The target is a bacterial protein containing a DUF2862 domain. Its binding site lies mostly on beta strands, where hydrophobic side chains and accessible backbone groups sit among arginines and glutamates.

Target sequence: MNATTKTNRRLTPGTQVVSREDGEPGRIVRVCTFRRNGIDAWSYLVDTAAGREIWEVGELFVPTQA

The starting design is an 86-residue minibinder that meets this surface chiefly through its third and fourth helices.

Starting sequence: NPENAPVSEDVKARLRRIMAALEGADEEEARRALDETERIYREAGIKNSKVKRLLQLARDYIDDPNPDVDFVIVLLEQIARALIAD

In silico complex, binder last:
């Protein structure tokens, strides 16, 4: 049984993630907040094999064990 | 409407100079690099929706009252890599 544990609304540095676009793995290095259209938002700085990239909240997920 | 048309070698050289200028860049240097990258995107007629989104995100970060300059630098390097690699 592989139950997803509760996670913070924002993911924390060190969390391993996978890109929804192509399945590329990464590790969150940092969370940075900003305002978009007057609303608080954030993106993730991610270490990947291709280097550091910015992944938006909807572009990644935390893998669970099968 | 080709989103992945190759950029010219002249454009790539400009982007490589921008990447070099970003090492140790402060806020004003990052802002100038963002301005120049946006200019290249527009003048070269680049049609790349992912790069356009990343440029907007970089502008959102740099125009924040407390900008995260390191994050802007990462975005600009990501954009340049994407355009140079085509």
């Amino acid at each position: 049984m592989n139950a997803t544990t509760k996670t913070n609304r924002r993911l924390t540095p060190g969390t391993q993630v996978v890109s929804r676009e192509d399945g590329e793995p990464g590790r969150i290095v940092r969370v940075c907040t900003f305002r978009r259209n007057g609303i608080d938002a954030w993106s993730y700085l991610v270490d990947t094999a291709a280097g550091r990239e910015i992944w938006e909240v909807g572009e990644l997920f935390v893998p669970t064990q099968a | 409407n080709p989103e992945n048309a190759p950029v010219s070698e002249d454009v790539k050289a400009r982007l490589r100079r921008i990447m070099a200028a970003l090492e140790g860049a402060d806020e004003e240097e990052a802002r100038r690099a963002l301005d120049e990258t946006e200019r290249i995107y527009r003048e070269a007629g680049i049609k790349n929706s992912k790069v356009k989104r990343l440029l907007q995100l970089a502008r959102d970060y740099i125009d924040d009252p407390n900008p995260d300059v390191d994050f802007v630098i990462v975005l600009l390097e990501q954009i340049a890599r994407a355009l140079i690699a085509d």

All structures and binding outcomes described here are computer predictions, not measurements. Each step changes two binder residues in the best design so far and is compared with that design.

## Step 1: Gln78 and Arg81

Helix 4 receives tyrosine in place of Gln78 and aspartate in place of Arg81. The glutamine rests against target Glu53 and hydrogen-bonds to the backbone of target Ile54, while the arginine bonds to the backbone of target Arg52. The variant ranks far lower, and no reliable bound arrangement emerges. Loss of the two backbone bonds is a plausible cause.

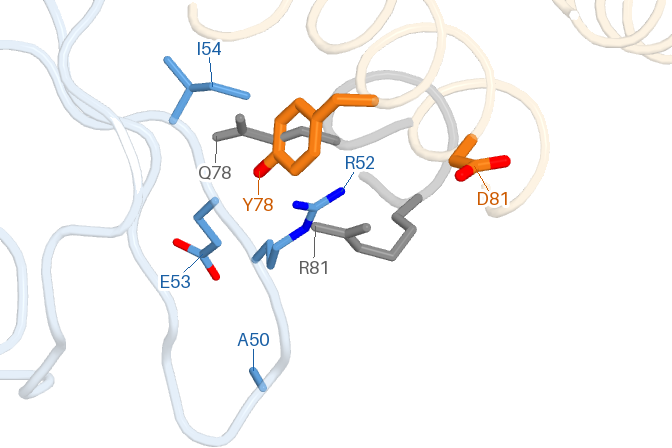
Tyrosine and aspartate (orange) in place of Gln78 and Arg81 (gray), with target Arg52, Glu53 and Ile54 (blue). Only one of the repeated predictions is pictured each time, with dashes for its possible hydrogen bonds; the text goes by what most predictions agree on, which may be fewer bonds.

## Step 2: Leu57 and Phe71

The changes are proline in place of Leu57, which touches target Phe34 from helix 3, and aspartate in place of Phe71, which covers target Cys32, Ser43, Tyr44, Leu45 and Ile54 from helix 4. They are predicted to be tolerated, ranking about level with the starting design, which is retained.

Pro57 only grazes the target, and the binder loses both the contact of Asp60 with target Phe34 and the hydrogen bond from Tyr61 to target Cys32. Asp71, however, still touches Cys32 and Ile54 and forms a salt bridge with target Arg30, which may offset the losses.

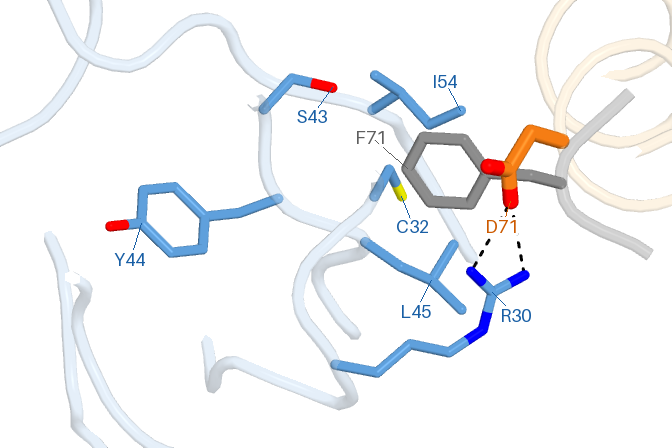
Aspartate in place of Phe71, with target Arg30, Cys32, Leu45 and Ile54.

## Step 3: Gln78 and Arg81

Tryptophan in place of Gln78 and aspartate in place of Arg81 alter both helix 4 links to the target backbone. The pair is predicted to be severely damaging, and the binder cannot be placed with confidence. A rigid indole and a short acid probably cannot reproduce the original hydrogen bonds.

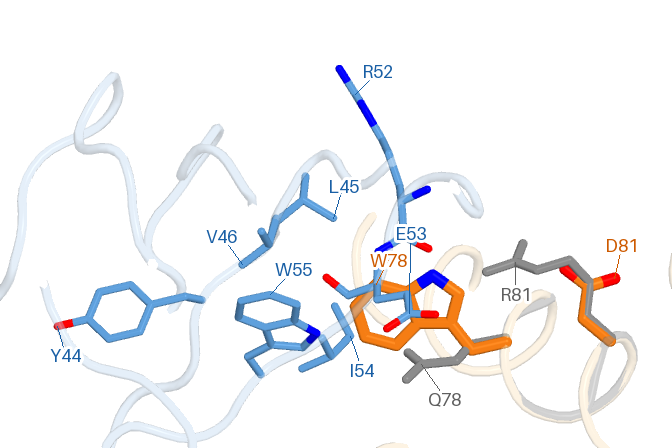
Tryptophan and aspartate in place of Gln78 and Arg81, overlaid on the earlier pose beside target Arg52, Glu53 and Ile54.

## Step 4: Asp64 and Gln78

This step puts glutamate in place of Asp64, a loop residue that brushes target Phe34 and Arg35, and serine in place of Gln78, the partner of target Ile54. It ranks far lower, with no dependable pose. Serine can hydrogen-bond but may be too short to reach the strand.

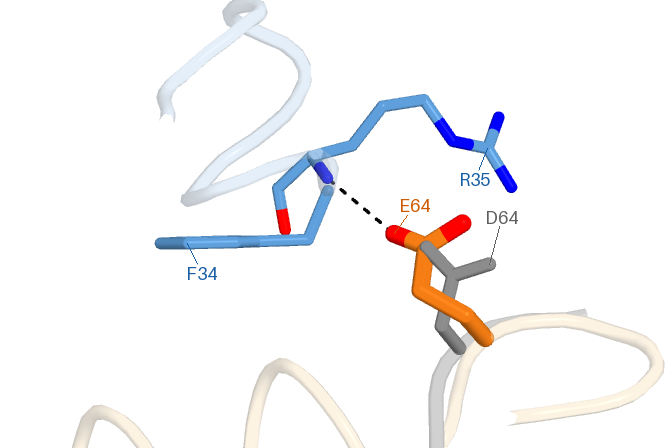
Glutamate in place of Asp64, with target Phe34 and Arg35.

## Step 5: Phe71 and Gln78

Methionine in place of Phe71 removes the ring lying over target Cys32 and Leu45, and tyrosine in place of Gln78 removes the amide beside target Ile54. The result ranks far lower. Its contacts are uncertain, but the recurrence of position 78 in large losses casts suspicion on the tyrosine.

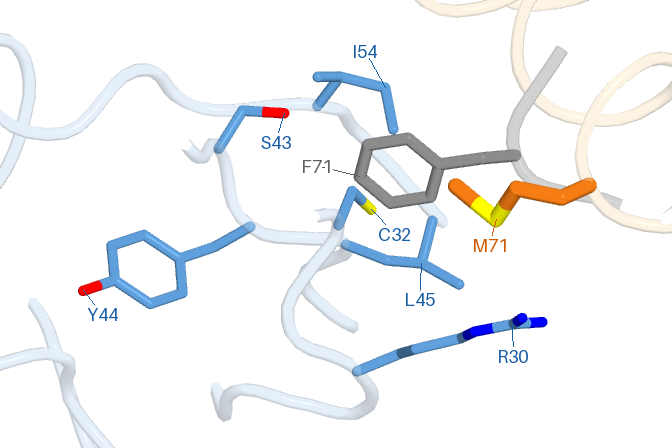
Methionine in place of Phe71, with target Cys32, Leu45 and Ile54.

## Step 6: Asp60 and Arg81

The binder takes glycine in place of Asp60 and alanine in place of Arg81. Asp60, on helix 3, touches target Phe34 and pairs with target Arg36, while Arg81 bonds to the target backbone. The combination is predicted to be damaging and yields no trustworthy complex. Neither small residue can supply the polar side-chain interactions, and glycine may also loosen the helix.

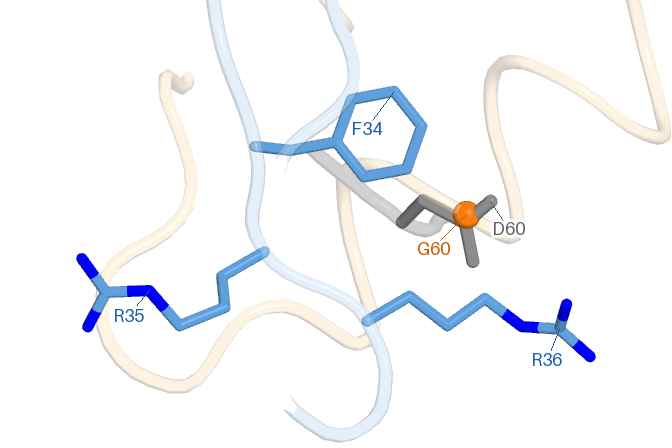
Glycine in place of Asp60, with target Phe34, Arg35 and Arg36.

## Step 7: Tyr61 and Val74

Phenylalanine in place of Tyr61 accompanies methionine in place of Val74. The helix 3 tyrosine lies against target Cys32 and Phe34 and bonds to the Cys32 backbone; the helix 4 valine meets target Leu45 and Ile54. This variant ranks lower, its position on the target unresolved. The missing hydroxyl, the longer side chain at 74, or both could be responsible.

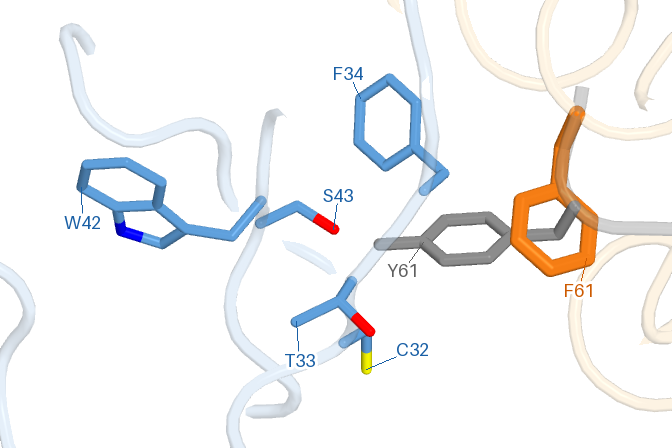
Phenylalanine in place of Tyr61, with target Cys32, Phe34 and Ser43.

## Step 8: Leu75 and Arg81

Helix 4 now carries phenylalanine in place of Leu75, which contacts target Ile54, and glutamate in place of Arg81, which bonds to target Arg52. The changes are predicted to be strongly damaging. Without a credible pose the reasons are conjectural: the ring may crowd Ile54, and the acid may repel target Glu53.

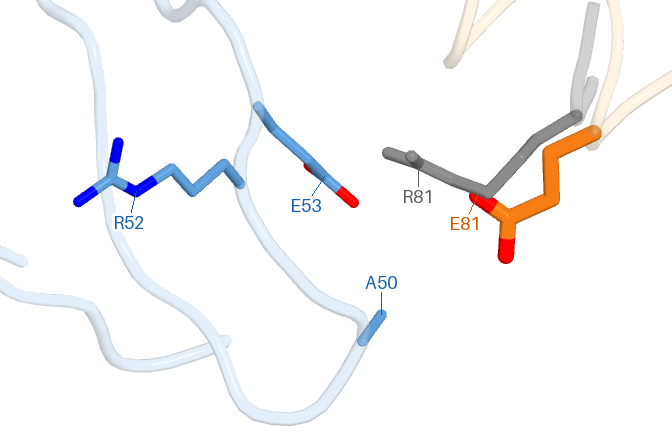
Glutamate in place of Arg81, with target Ala50, Arg52 and Glu53.

## Step 9: Arg53 and Gln78

Proline in place of Arg53 removes a helix 3 salt bridge to target Glu59, while phenylalanine in place of Gln78 alters the contact with target Glu53 and Ile54. The design ranks far lower and has no well-defined binding mode. Proline tends to disrupt helices and a phenyl ring cannot replace an amide's hydrogen bond, so either may contribute.

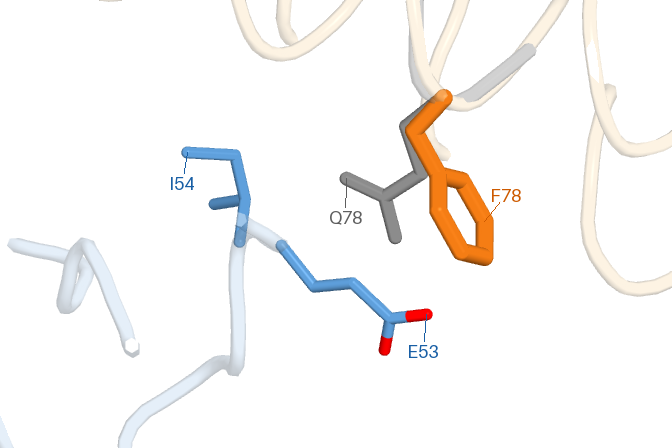
Phenylalanine in place of Gln78, overlaid on the earlier pose beside target Glu53 and Ile54.

## Step 10: Asp70 and Gln78

Glutamate in place of Asp70, a helix 4 residue without a persistent target contact, comes with leucine in place of Gln78, the hydrogen-bond partner of target Ile54. The pair ranks far lower, leaving the interface uncertain. Leucine is close to glutamine in size, which suggests that filling the space is not enough.

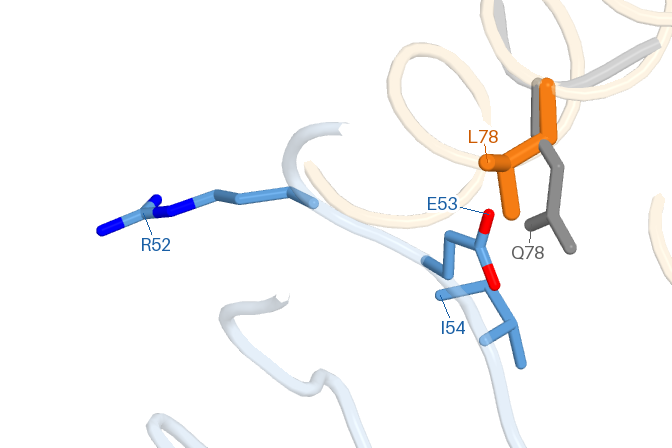
Leucine in place of Gln78, overlaid on the earlier pose beside target Arg52, Glu53 and Ile54.

## Step 11: Gln78 and Arg81

Methionine in place of Gln78 and tyrosine in place of Arg81 exchange the residues bonded to target Ile54 and Arg52. This is predicted to be damaging, though less so than the earlier changes to this pair. Lost backbone bonds may again be the cost, but there is no reliable structure to explain the milder decline.

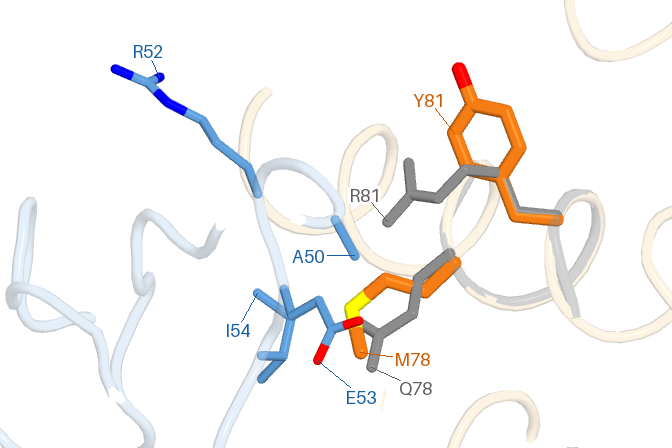
Methionine and tyrosine in place of Gln78 and Arg81, overlaid on the earlier pose beside target Arg52, Glu53 and Ile54.

## Step 12: Asp60 and Ala82

The changes are glutamate in place of Asp60, which contacts target Phe34 and Arg36, and arginine in place of Ala82, which has no lasting contact from helix 4. The variant ranks far higher and replaces the starting design as the best design so far.

Glu60 keeps the aspartate's contacts, salt bridge included, and also lies against Arg36. Arg82 forms a salt bridge with target Glu21. Meanwhile, binder Arg53 switches from target Glu59 to Glu56, though it comes near the like charge of Arg36. Longer side chains reaching complementary charges probably account for the gain, but neither change is tested alone.

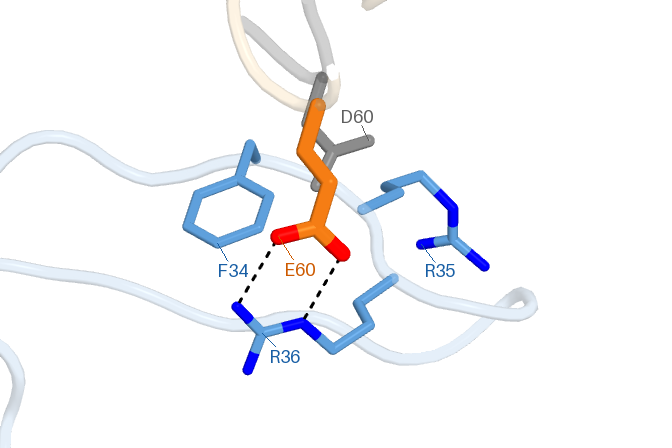
Glutamate in place of Asp60, with target Phe34, Arg35 and Arg36.

## Step 13: Arg53 and Phe71

Phenylalanine in place of Arg53 removes the partner of target Glu56. Tyrosine in place of Phe71 adds a hydroxyl to a ring that now touches target Arg30, Cys32, Leu45 and Ile54. Together they are predicted to be very damaging, and no convincing complex results. The lost salt bridge or a poorly accommodated hydroxyl could explain this.

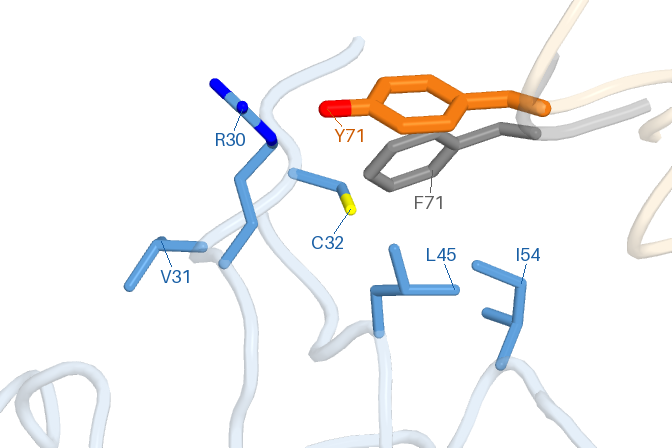
Tyrosine in place of Phe71, with target Arg30, Cys32, Leu45 and Ile54.

## Step 14: Gln78 and Arg81

This variant has isoleucine in place of Gln78 and glycine in place of Arg81. Both original residues bond to the target backbone, and Arg81 now also pairs with target Glu53. It ranks far lower and cannot be positioned reliably, suggesting that the contacts gained in step 12 do not make these bonds dispensable.

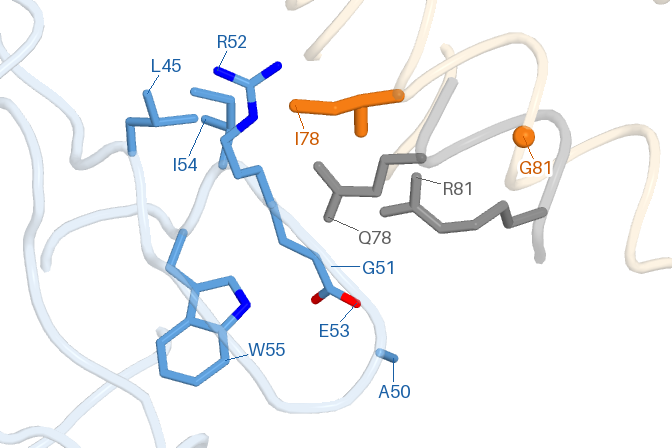
Isoleucine and glycine in place of Gln78 and Arg81, with target Arg52, Glu53 and Ile54.

## Step 15: Arg53 and Val74

Leucine in place of Arg53 is combined with isoleucine in place of Val74. The arginine pairs with target Glu56, and the valine sits against target Leu45, Arg52, Glu53 and Ile54. The design ranks far lower. Leu53 makes no sustained contact, whereas Ile74 keeps all the valine's neighbors except Arg52. The lost salt bridge seems the likelier cause, although added bulk at 74 may matter too.

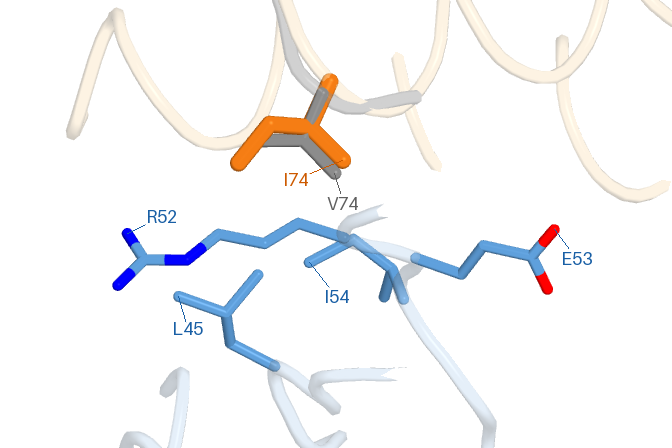
Isoleucine in place of Val74, with target Leu45, Arg52, Glu53 and Ile54.

## Step 16: Asp70 and Phe71

Helix 4 takes glutamate in place of Asp70, which scarcely reaches target Arg30, and isoleucine in place of Phe71, which contacts target Arg30, Cys32, Leu45 and Ile54. The pair is predicted to be highly advantageous, and both changes are carried forward.

Glu70 forms salt bridges with target Arg30 and Arg52, Ile71 keeps the ring's neighbors, and binder Asp64 settles against target Phe34. Glutamate's extra methylene plausibly brings both arginines within reach. The same change appears in step 10, where the loss of Gln78 may mask any benefit.

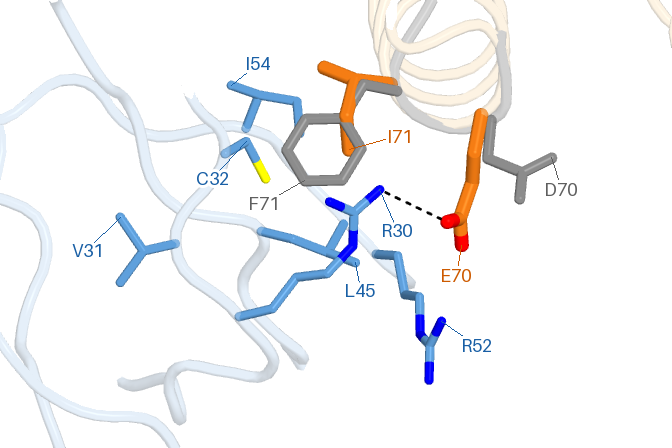
Glutamate and isoleucine in place of Asp70 and Phe71, with target Arg30, Cys32, Arg52 and Ile54.

## Step 17: Ile71 and Val74

Alanine in place of Ile71 shortens the side chain facing target Arg30, Cys32, Leu45 and Ile54. Threonine in place of Val74 brings a hydroxyl to the contact with target Leu45, Arg52, Glu53 and Ile54. The variant ranks higher, and both changes are kept.

Ala71 touches only Cys32, Thr74 preserves the valine's contacts, and binder Tyr61 gains a hydrogen bond to the backbone of target Ser43. The smaller residue at 71 may give the tyrosine room, though its effect cannot be separated from the threonine's.

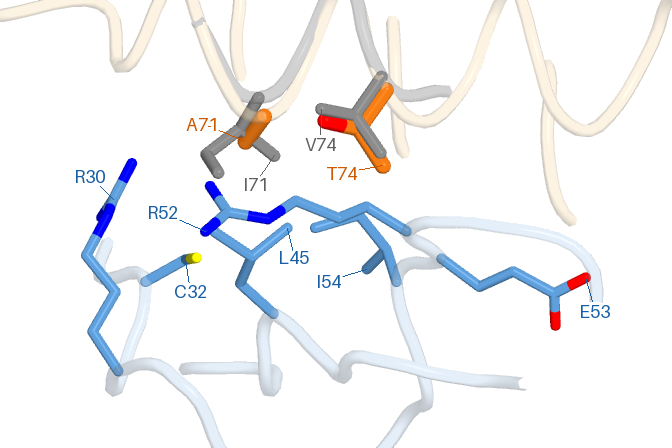
Alanine and threonine in place of Ile71 and Val74, with target Cys32, Leu45, Arg52 and Ile54.

## What the target wants from a binder

The best design overall comes from step 17. It carries Glu60, Glu70, Ala71, Thr74 and Arg82, ranks far higher than the starting design, and has a confidently predicted interface.

Final sequence: NPENAPVSEDVKARLRRIMAALEGADEEEARRALDETERIYREAGIKNSKVKRLLQLAREYIDDPNPDVEAVITLLEQIARRLIAD

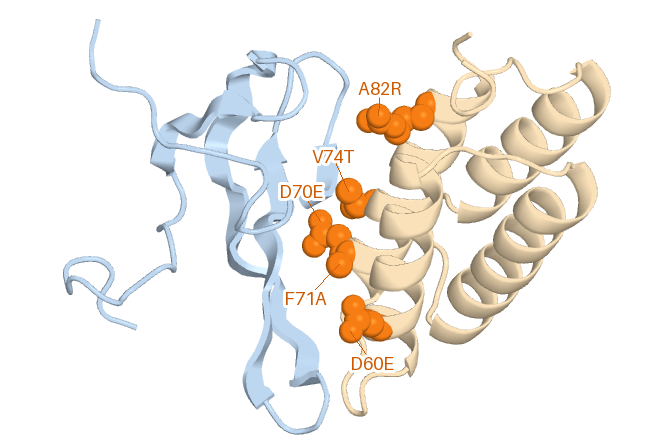
The final complex, with the target pale blue, the binder pale orange and the side chains that differ from the start as orange spheres.

The predictions favor a binder that hydrogen-bonds to the backbone of the target's strands: Tyr61 to target Cys32 and Ser43, Gln78 to target Ile54, and Arg81 to target Arg52. Every variant lacking one of these residues ranks lower. The evidence is broadest for Gln78 and Arg81, although changes always come in pairs.

Around these bonds, the predictions favor long, complementary charged side chains. Binder Glu60 meets target Arg36, and binder Glu70 meets target Arg30 and Arg52, with binder Asp68 also engaging Arg30. The binder's Lys50, Arg53, Arg81 and Arg82 pair with target Glu59, Glu56, Glu53 and Glu21, respectively.

Modest side chains appear sufficient for much of the packing, with Leu57 on target Phe34, Ala71 on target Cys32, and Thr74 and Leu75 on target Ile54. Position 71 needs no aromatic ring. The predictions argue against replacing Gln78 with a shorter, aliphatic or aromatic residue, against removing the positive charge at binder positions 53 or 81, and, more tentatively, against adding bulk at 74 or 75.